# Minibinder mutations against a Legionellales 8-oxo-dGTP diphosphatase

Target, 8-oxo-dGTP diphosphatase from Legionellales: MASTSQVSVAIGVIRQDASILVTRRLPSVDCPNLWEFPGGKMQQHETVEAGLARELYEEINIQVVSCRPVVQFRHVYSHAIVTAYVYLIQHYLGEPKSIEGQQMQWVTLEEILDLNMLDANKVIISQL

Starting binder: MTLLKAWDKLEELGYDLDPSEWKQQSPNVSSPAGYNEDGDKATIYQEYDPNKPIKVKIVIEKA

Predicted structure:
Amino acid sequence: MASTSQVSVAIGVIRQDASILVTRRLPSVDCPNLWEFPGGKMQQHETVEAGLARELYEEINIQVVSCRPVVQFRHVYSHAIVTAYVYLIQHYLGEPKSIEGQQMQWVTLEEILDLNMLDANKVIISQL
Amino acid sequence: MTLLKAWDKLEELGYDLDPSEWKQQSPNVSSPAGYNEDGDKATIYQEYDPNKPIKVKIVIEKA
Repeated sequence: MASTSQVSVAIGVIRQDASILVTRRLPSVDCPNLWEFPGGKMQQHETVEAGLARELYEEINIQVVSCRPVVQFRHVYSHAIVTAYVYLIQHYLGEPKSIEGQQMQWVTLEEILDLNMLDANKVIISQL
Repeated sequence: MTLLKAWDKLEELGYDLDPSEWKQQSPNVSSPAGYNEDGDKATIYQEYDPNKPIKVKIVIEKA
């Protein structure tokens, strides 16, 4: 009997010139107030690309046109094992805006080092 | 070598890679795949271990 949940998440790295879009986790969620790349849990039977597109539309109001894989990794939290599927969003339609209330910021890779980010995001940064 | 760099190199060599072919059967393997005009198949394997550098390997299967 496994009590540890297993979760798959789709994550989008969105660039505009030299900047990358990050969002800040809400105070009401686990690991509150930490910065992260936008994305979220995949639904059962949802493809990674479908889950990515749905999450980015729901959270930041963009339509993904093209993307390519960056990295796939697993991170162990106290009560969950998370498998992250990370994509670089090459082209999208719409103007990013926070739909769900998260703070949103465009940052360079240098600026990202000064943000209070989830530790797992260091893996993503290393692959960009 | 990163997966992004491997992807770029294969595109330069004429492969049309399909991001939907990214099949994850375990956290240690991922495999975006694609074909060139001759029908050769390129697969990019990524191995993740939290205690080791990420490894990326390209495998070509001739038609």

All structures and binding outcomes here were computed, with no experimental measurements behind them.

## The first helix and central contacts

Step 1 mutated binder leucine 3 to aspartate and serine 26 to threonine. Leu3 had rested on target Pro69 and Val70, while Ser26 had no stable contact. With these mutations, predicted binding went down sharply. No reliable pose emerged, plausibly because a charge suited that nonpolar patch poorly.

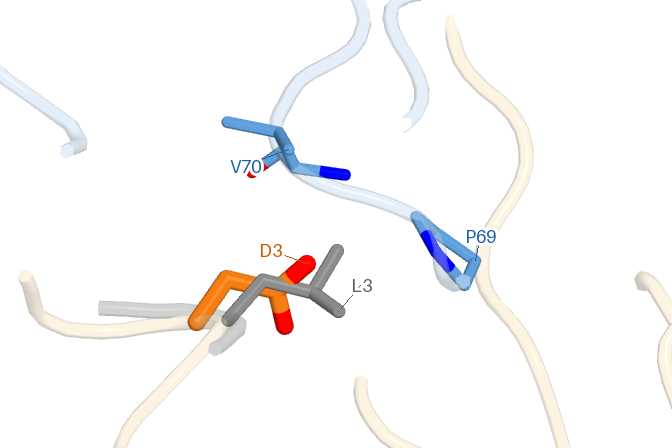
Leucine 3 to aspartate overlaid on the parent's pose near Pro69 and Val70, with the old side chain gray, the new one orange and target residues blue. Dashes in these pictures mark polar contacts in a single prediction; the description keeps to bonds found in a majority of the models.

Step 2 changed tryptophan 22 to phenylalanine and glutamine 46 to valine. Trp22 had covered target Pro69, Val71, Gln72, Val86 and Tyr87, and Gln46 had touched Val71 and hydrogen-bonded to the Gln72 backbone. Modelled binding worsened greatly, leaving the pose uncertain. A smaller ring and valine's inability to make that bond could both have contributed.

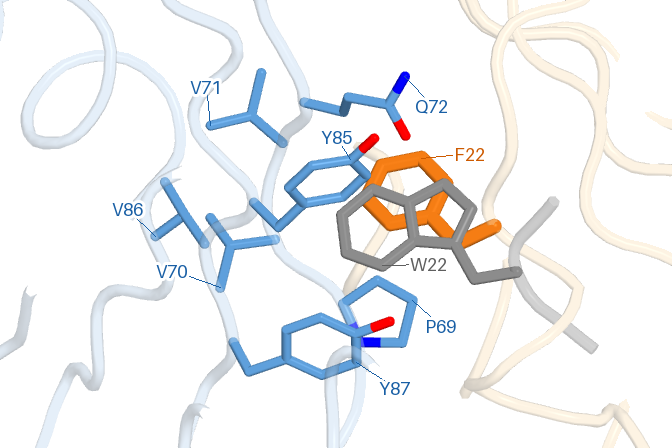
Tryptophan 22 to phenylalanine, with target Pro69 through Gln72 and Tyr85 through Tyr87.

Step 3 took proline 27, which lay against target Arg74, to tryptophan, and glutamine 46, the partner of Val71 and Gln72, to asparagine. The predicted grip loosened, and the binder could not be placed reliably. Asparagine may have been too short to reach the target backbone, or tryptophan too bulky.

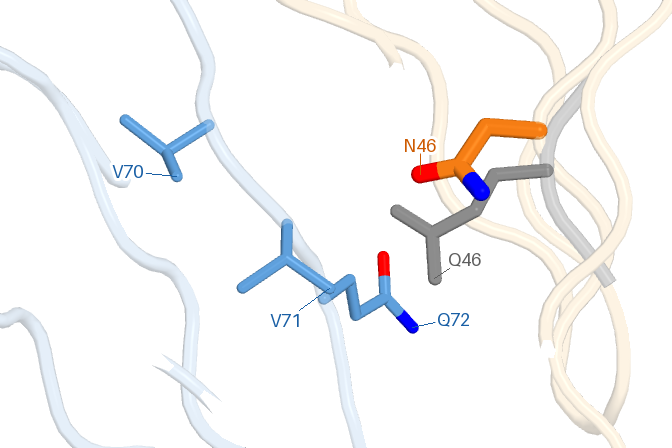
Glutamine 46 to asparagine beside target Val70, Val71 and Gln72.

Step 4 changed glutamate 11 to aspartate and serine 20 to methionine. Glu11 had formed a salt bridge with target Arg68, and Ser20's backbone had hydrogen-bonded to Glu49. Predicted binding stayed about flat, so the parent was retained. Asp11 kept the bridge, Met20 leaned on target Glu49 and Tyr87, and Trp22 left Val86. New packing may have offset the lost contacts.

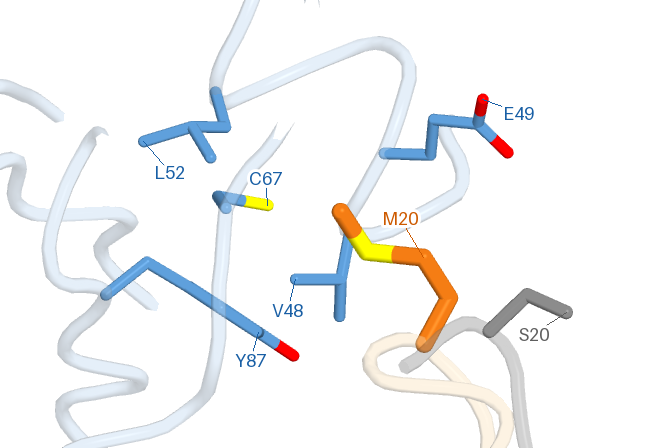
Serine 20 to methionine among target Val48, Glu49, Leu52, Cys67 and Tyr87.

Step 5 mutated leucine 3 to methionine and proline 32 to valine. Leu3 had sat on target Pro69 and Val70, and Pro32 had grazed Pro69. Computed binding improved, making this the parent. Both replacements kept those contacts, and binder Gln24 gained a hydrogen bond to target Tyr85. Flexible, nonpolar methionine may have fitted better, though Val32 could equally have helped.

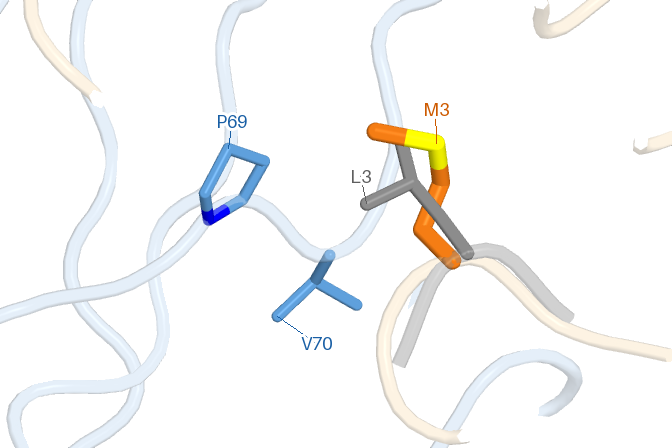
Leucine 3 to methionine beside target Pro69 and Val70.

## The loops and their neighbors

Step 6 changed glutamine 24 to glutamate and glutamine 25 to valine. Gln24 had hydrogen-bonded to target Gln72 and Tyr85, while Gln25 had no regular partner. The modelled grip tightened, and both mutations were carried forward. Glu24 only brushed target Gln72, Arg74 and Tyr85, and Val25 made no lasting contact. Direct contacts did not explain the gain, although attraction to the positive Arg74 was plausible.

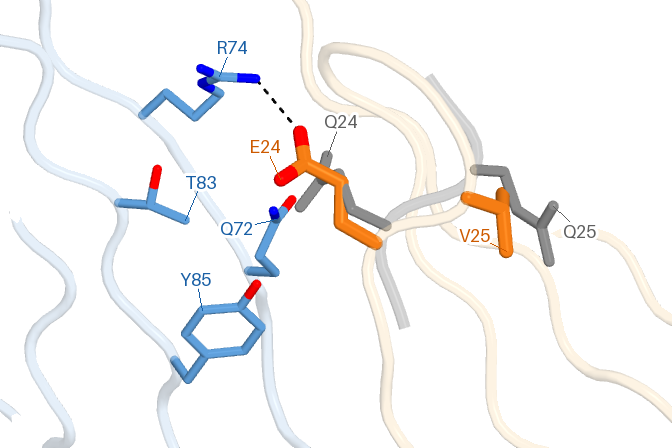
Glutamine 24 to glutamate and glutamine 25 to valine, with target Gln72, Arg74, Thr83 and Tyr85.

Step 7 took asparagine 28 to leucine and tyrosine 48 to phenylalanine. Asn28 had skimmed target Gln72 and Arg74, and Tyr48 had pressed against Phe73 and Arg74. Predicted binding went down. Leu28 settled on Arg74 and Phe48 added Gln72, but among other shifts, binder Pro19 lost its backbone hydrogen bond to target Tyr87. The extra packing perhaps cost a better fit elsewhere.

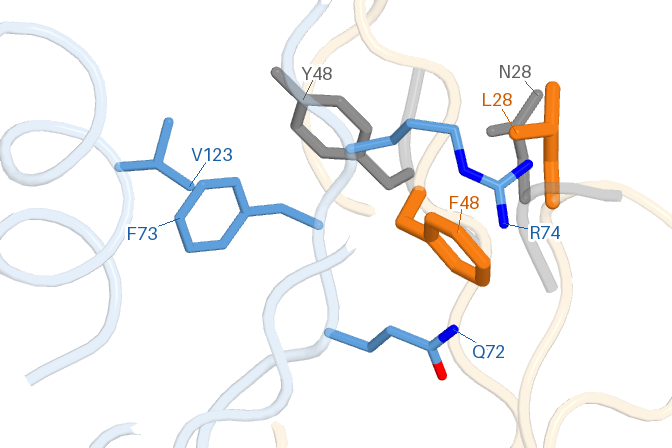
Tyrosine 48 to phenylalanine and asparagine 28 to leucine, with target Gln72, Phe73, Arg74 and Val123.

Step 8 mutated lysine 23 to proline and alanine 33 to glycine, at positions with no consistent target contact. Computed binding improved, and this became the parent. Neither new residue engaged the target, but binder Ser20 now made backbone-to-backbone hydrogen bonds with target Val48 and Glu49, and Glu21 reached Thr47. Contacts with target Val86 and between binder Ser30 and Gln72 lapsed. Proline may have stiffened the loop in a useful shape, though its effect was not separated from glycine's.

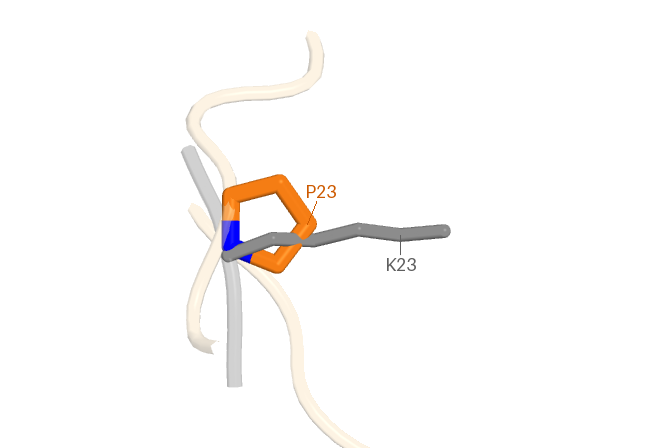
Lysine 23 to proline, with no target residue close enough to draw.

Step 9 changed proline 19 to asparagine and isoleucine 54 to leucine. Pro19 had touched target Cys67 and bonded through its backbone to Tyr87, while Ile54 had rested on Gln127. The predicted grip loosened. Asn19 kept the Tyr87 bond and added one to the Cys67 backbone, Leu54 also reached Val71, and binder Val32 left Pro69. Losing proline's rigidity may have outweighed the additions.

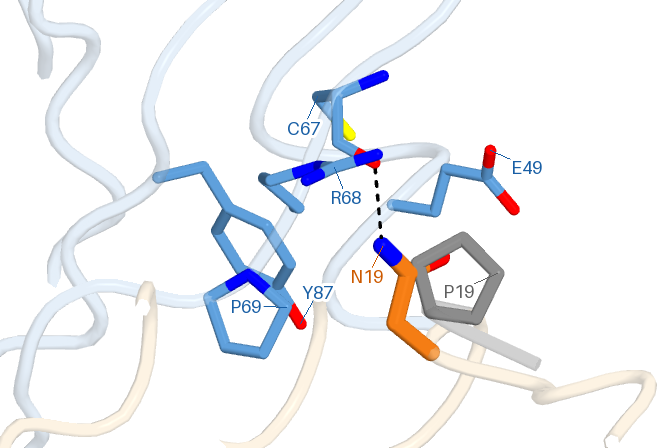
Proline 19 to asparagine near target Glu49, Cys67, Arg68, Pro69 and Tyr87.

Step 10 took asparagine 28, just grazing target Arg74, to aspartate, and glutamine 46 to methionine. Gln46 had contacted Val71 and Gln72, including the latter's backbone. Modelled binding went down. Asp28 formed a salt bridge with Arg74, but Met46 kept only Val71. The backbone hydrogen bond was probably worth more than an ion pair at the edge.

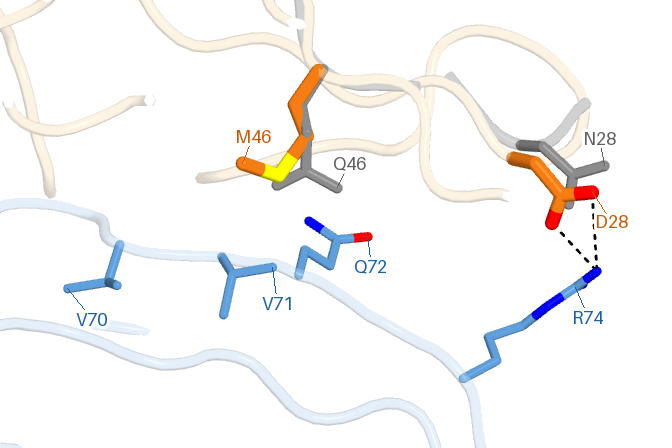
Glutamine 46 to methionine and asparagine 28 to aspartate, with target Val70, Val71, Gln72 and Arg74.

## The helix face and the loop around Trp22

Step 11 changed leucine 4 to phenylalanine and tryptophan 7 to phenylalanine. Leu4 had nestled among target Arg68, Val70, Leu88 and Leu128, and Trp7 had covered Arg68 and Pro69. Predicted binding worsened greatly. Phe7 kept its partners, while Phe4 retained only Val70 and added a backbone hydrogen bond with Pro69. A rigid ring may have fitted leucine's niche poorly, and Phe7 offered less surface than tryptophan.

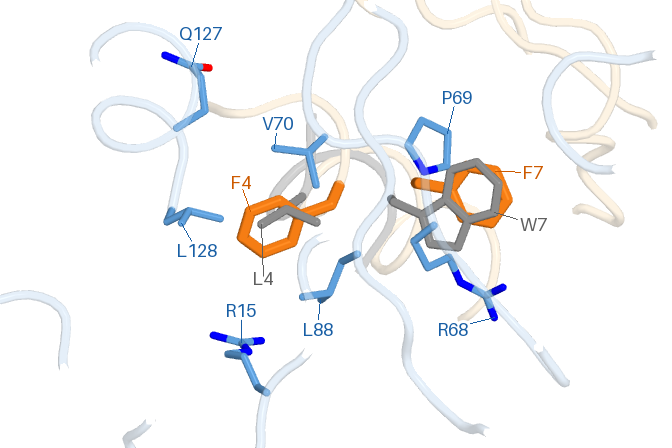
Leucine 4 and tryptophan 7 to phenylalanine, with target residues including Arg68, Pro69, Val70, Leu88 and Leu128.

Step 12 mutated tryptophan 7, from the target's Arg68 and Pro69 patch, to glutamate, and proline 19, beside Cys67 and Tyr87, to aspartate. The computed grip loosened drastically, with no dependable pose. Glutamate probably could not replace a broad ring, and Asp19 may have been repelled by target Glu49.

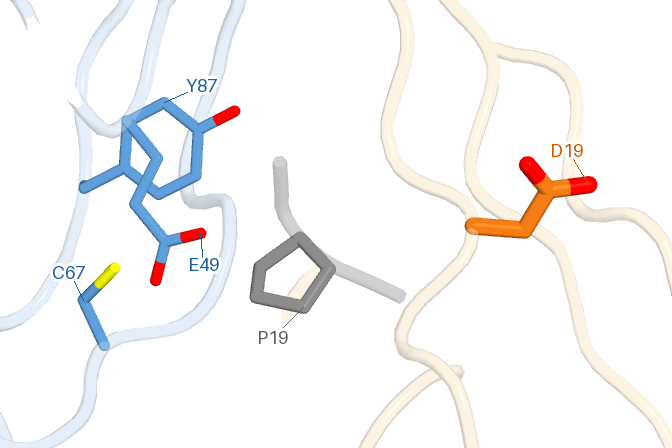
Proline 19 to aspartate overlaid on the parent's pose, with target Glu49, Cys67 and Tyr87.

Step 13 changed serine 20 to valine and tryptophan 22 to phenylalanine. Ser20 had paired with the backbone of target Val48 and Glu49. Trp22 had spanned Pro69, Val71, Gln72, Tyr85 and Tyr87, with a backbone hydrogen bond to Gln72. Predicted binding fell steeply. Val20 merely touched Glu49, Phe22 had no stable contact, and Glu21 left target Thr47, suggesting that the loop had shifted out of place.

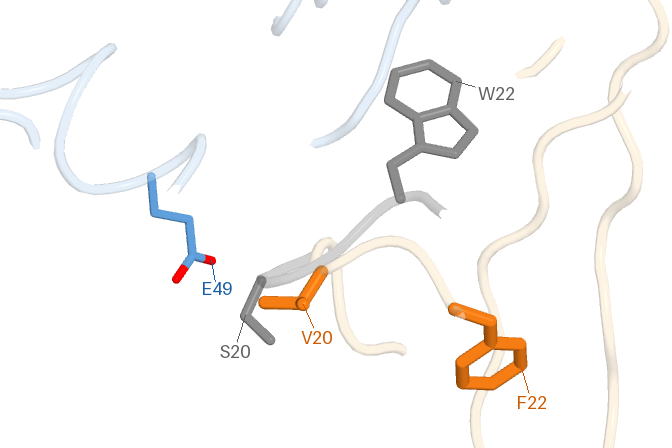
Tryptophan 22 to phenylalanine and serine 20 to valine near target Glu49, with the old binder overlaid on the new pose.

Step 14 took proline 19 to isoleucine and glutamate 21 to aspartate. Pro19 had met target Cys67 and Tyr87, and Glu21 had met Thr47. Modelled binding worsened. Ile19 touched Glu49 and Cys67 without the Tyr87 bond, Asp21 just brushed Val48, and Ser20 lost its backbone bond with Glu49. Again, the loop's geometry seemed to matter.

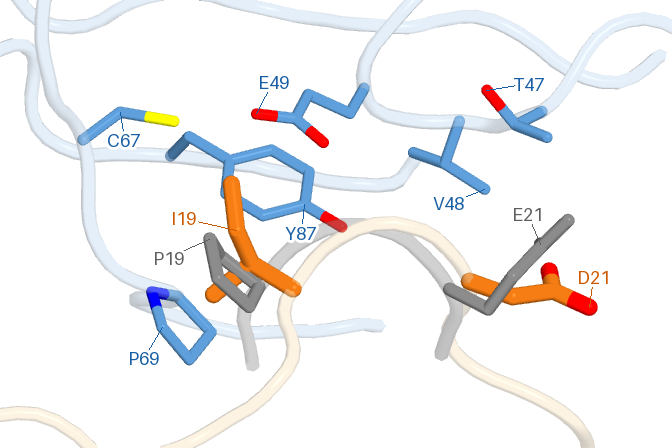
Proline 19 to isoleucine and glutamate 21 to aspartate, with target Thr47, Val48, Glu49, Cys67, Pro69 and Tyr87.

Step 15 mutated tryptophan 7 to isoleucine and tryptophan 22 to serine. Their rings had flanked target Pro69, with Trp7 reaching Arg68 and Trp22 extending to Tyr85 and Tyr87. The predicted grip became far looser. No trustworthy pose remained, probably because so much packing surface was gone.

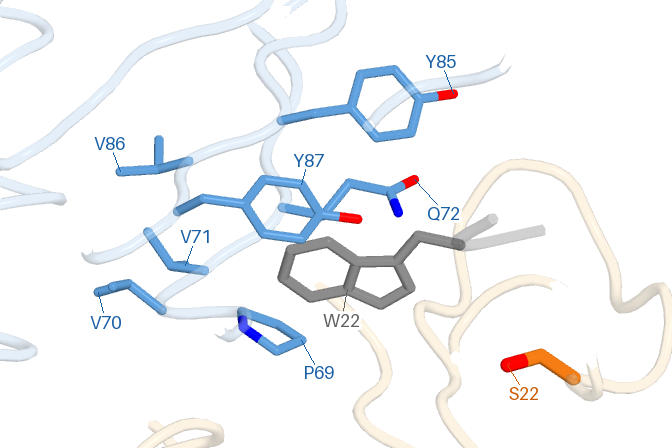
Tryptophan 22 to serine overlaid on the parent's pose, with target Pro69 through Gln72 and Tyr85 through Tyr87.

Step 16 changed the same residues around target Pro69, tryptophan 7 and tryptophan 22, to phenylalanine. Computed binding dropped sharply. Both rings kept their partners, and binder Ser30 gained a hydrogen bond to target Gln72, so the contacts did not explain the loss. Smaller rings may have buried less surface.

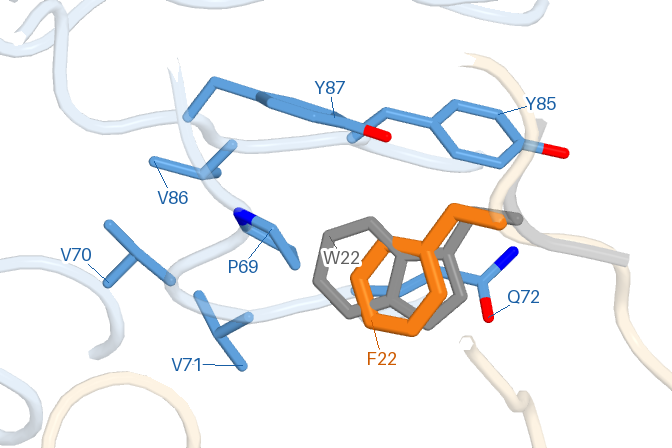
Tryptophan 22 to phenylalanine against target Pro69 through Gln72 and Tyr85 through Tyr87.

Step 17 took threonine 2 to valine and leucine 4 to lysine. Thr2 had grazed target Gln127, and Leu4 had sat among Arg68, Val70, Leu88 and Leu128. Predicted binding worsened greatly, without a convincing pose. A positive charge in a nonpolar niche beside Arg68 was the likelier cause.

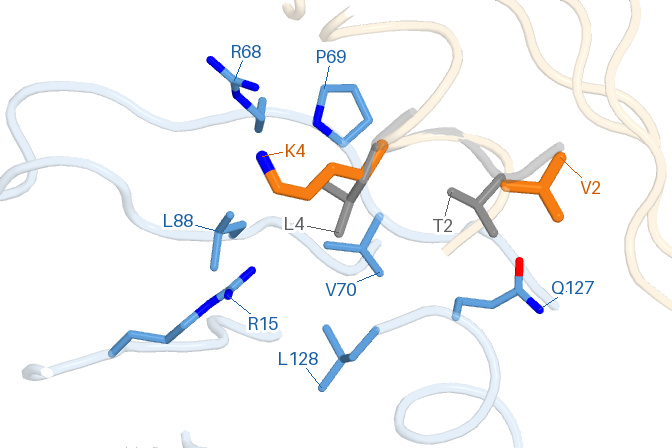
Leucine 4 to lysine and threonine 2 to valine overlaid on the parent's pose, with target residues including Arg68, Val70, Leu88, Gln127 and Leu128.

## The interface as a whole

The best design came from step 8 and carried Met3, Pro23, Glu24, Val25, Val32 and Gly33. It was predicted to bind far better than the start, with a confidently modelled interface in which Glu24 formed a salt bridge with target Arg74.

Final binder: MTMLKAWDKLEELGYDLDPSEWPEVSPNVSSVGGYNEDGDKATIYQEYDPNKPIKVKIVIEKA

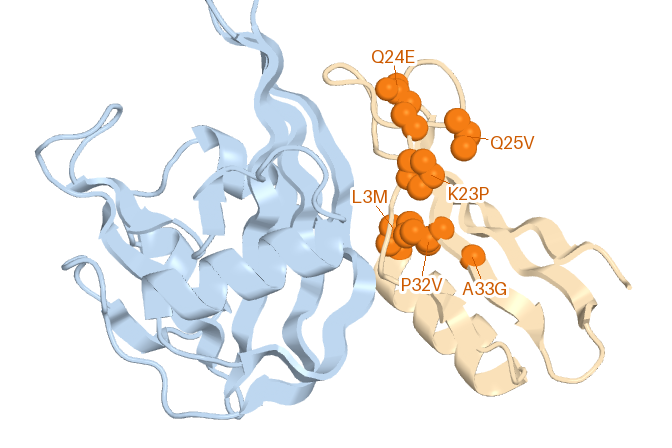
The final complex, with the target pale blue, the binder pale orange and side chains differing from the start as orange spheres.

Since mutations came in pairs, single-position preferences remained inferences. The predictions favored nonpolar cover for the target strand around Pro69 and Val70, from binder Met3, Leu4 and the large rings of Trp7 and Trp22. Acidic residues at binder positions 8, 11 and 24 complemented target Arg68 and Arg74. Gln46 supplied the length and polar tip to reach the target's Gln72 backbone, while Pro19 and Ser20, in a loop containing Pro23, offered backbone bonds to target Tyr87, Val48 and Glu49.

The predictions disfavored variants that put charge at binder positions 3, 4 or 7, put an aromatic ring at position 4, shrank either tryptophan, or replaced Pro19 or Gln46. They generally favored preserving those central contacts over adding new ones at the rim.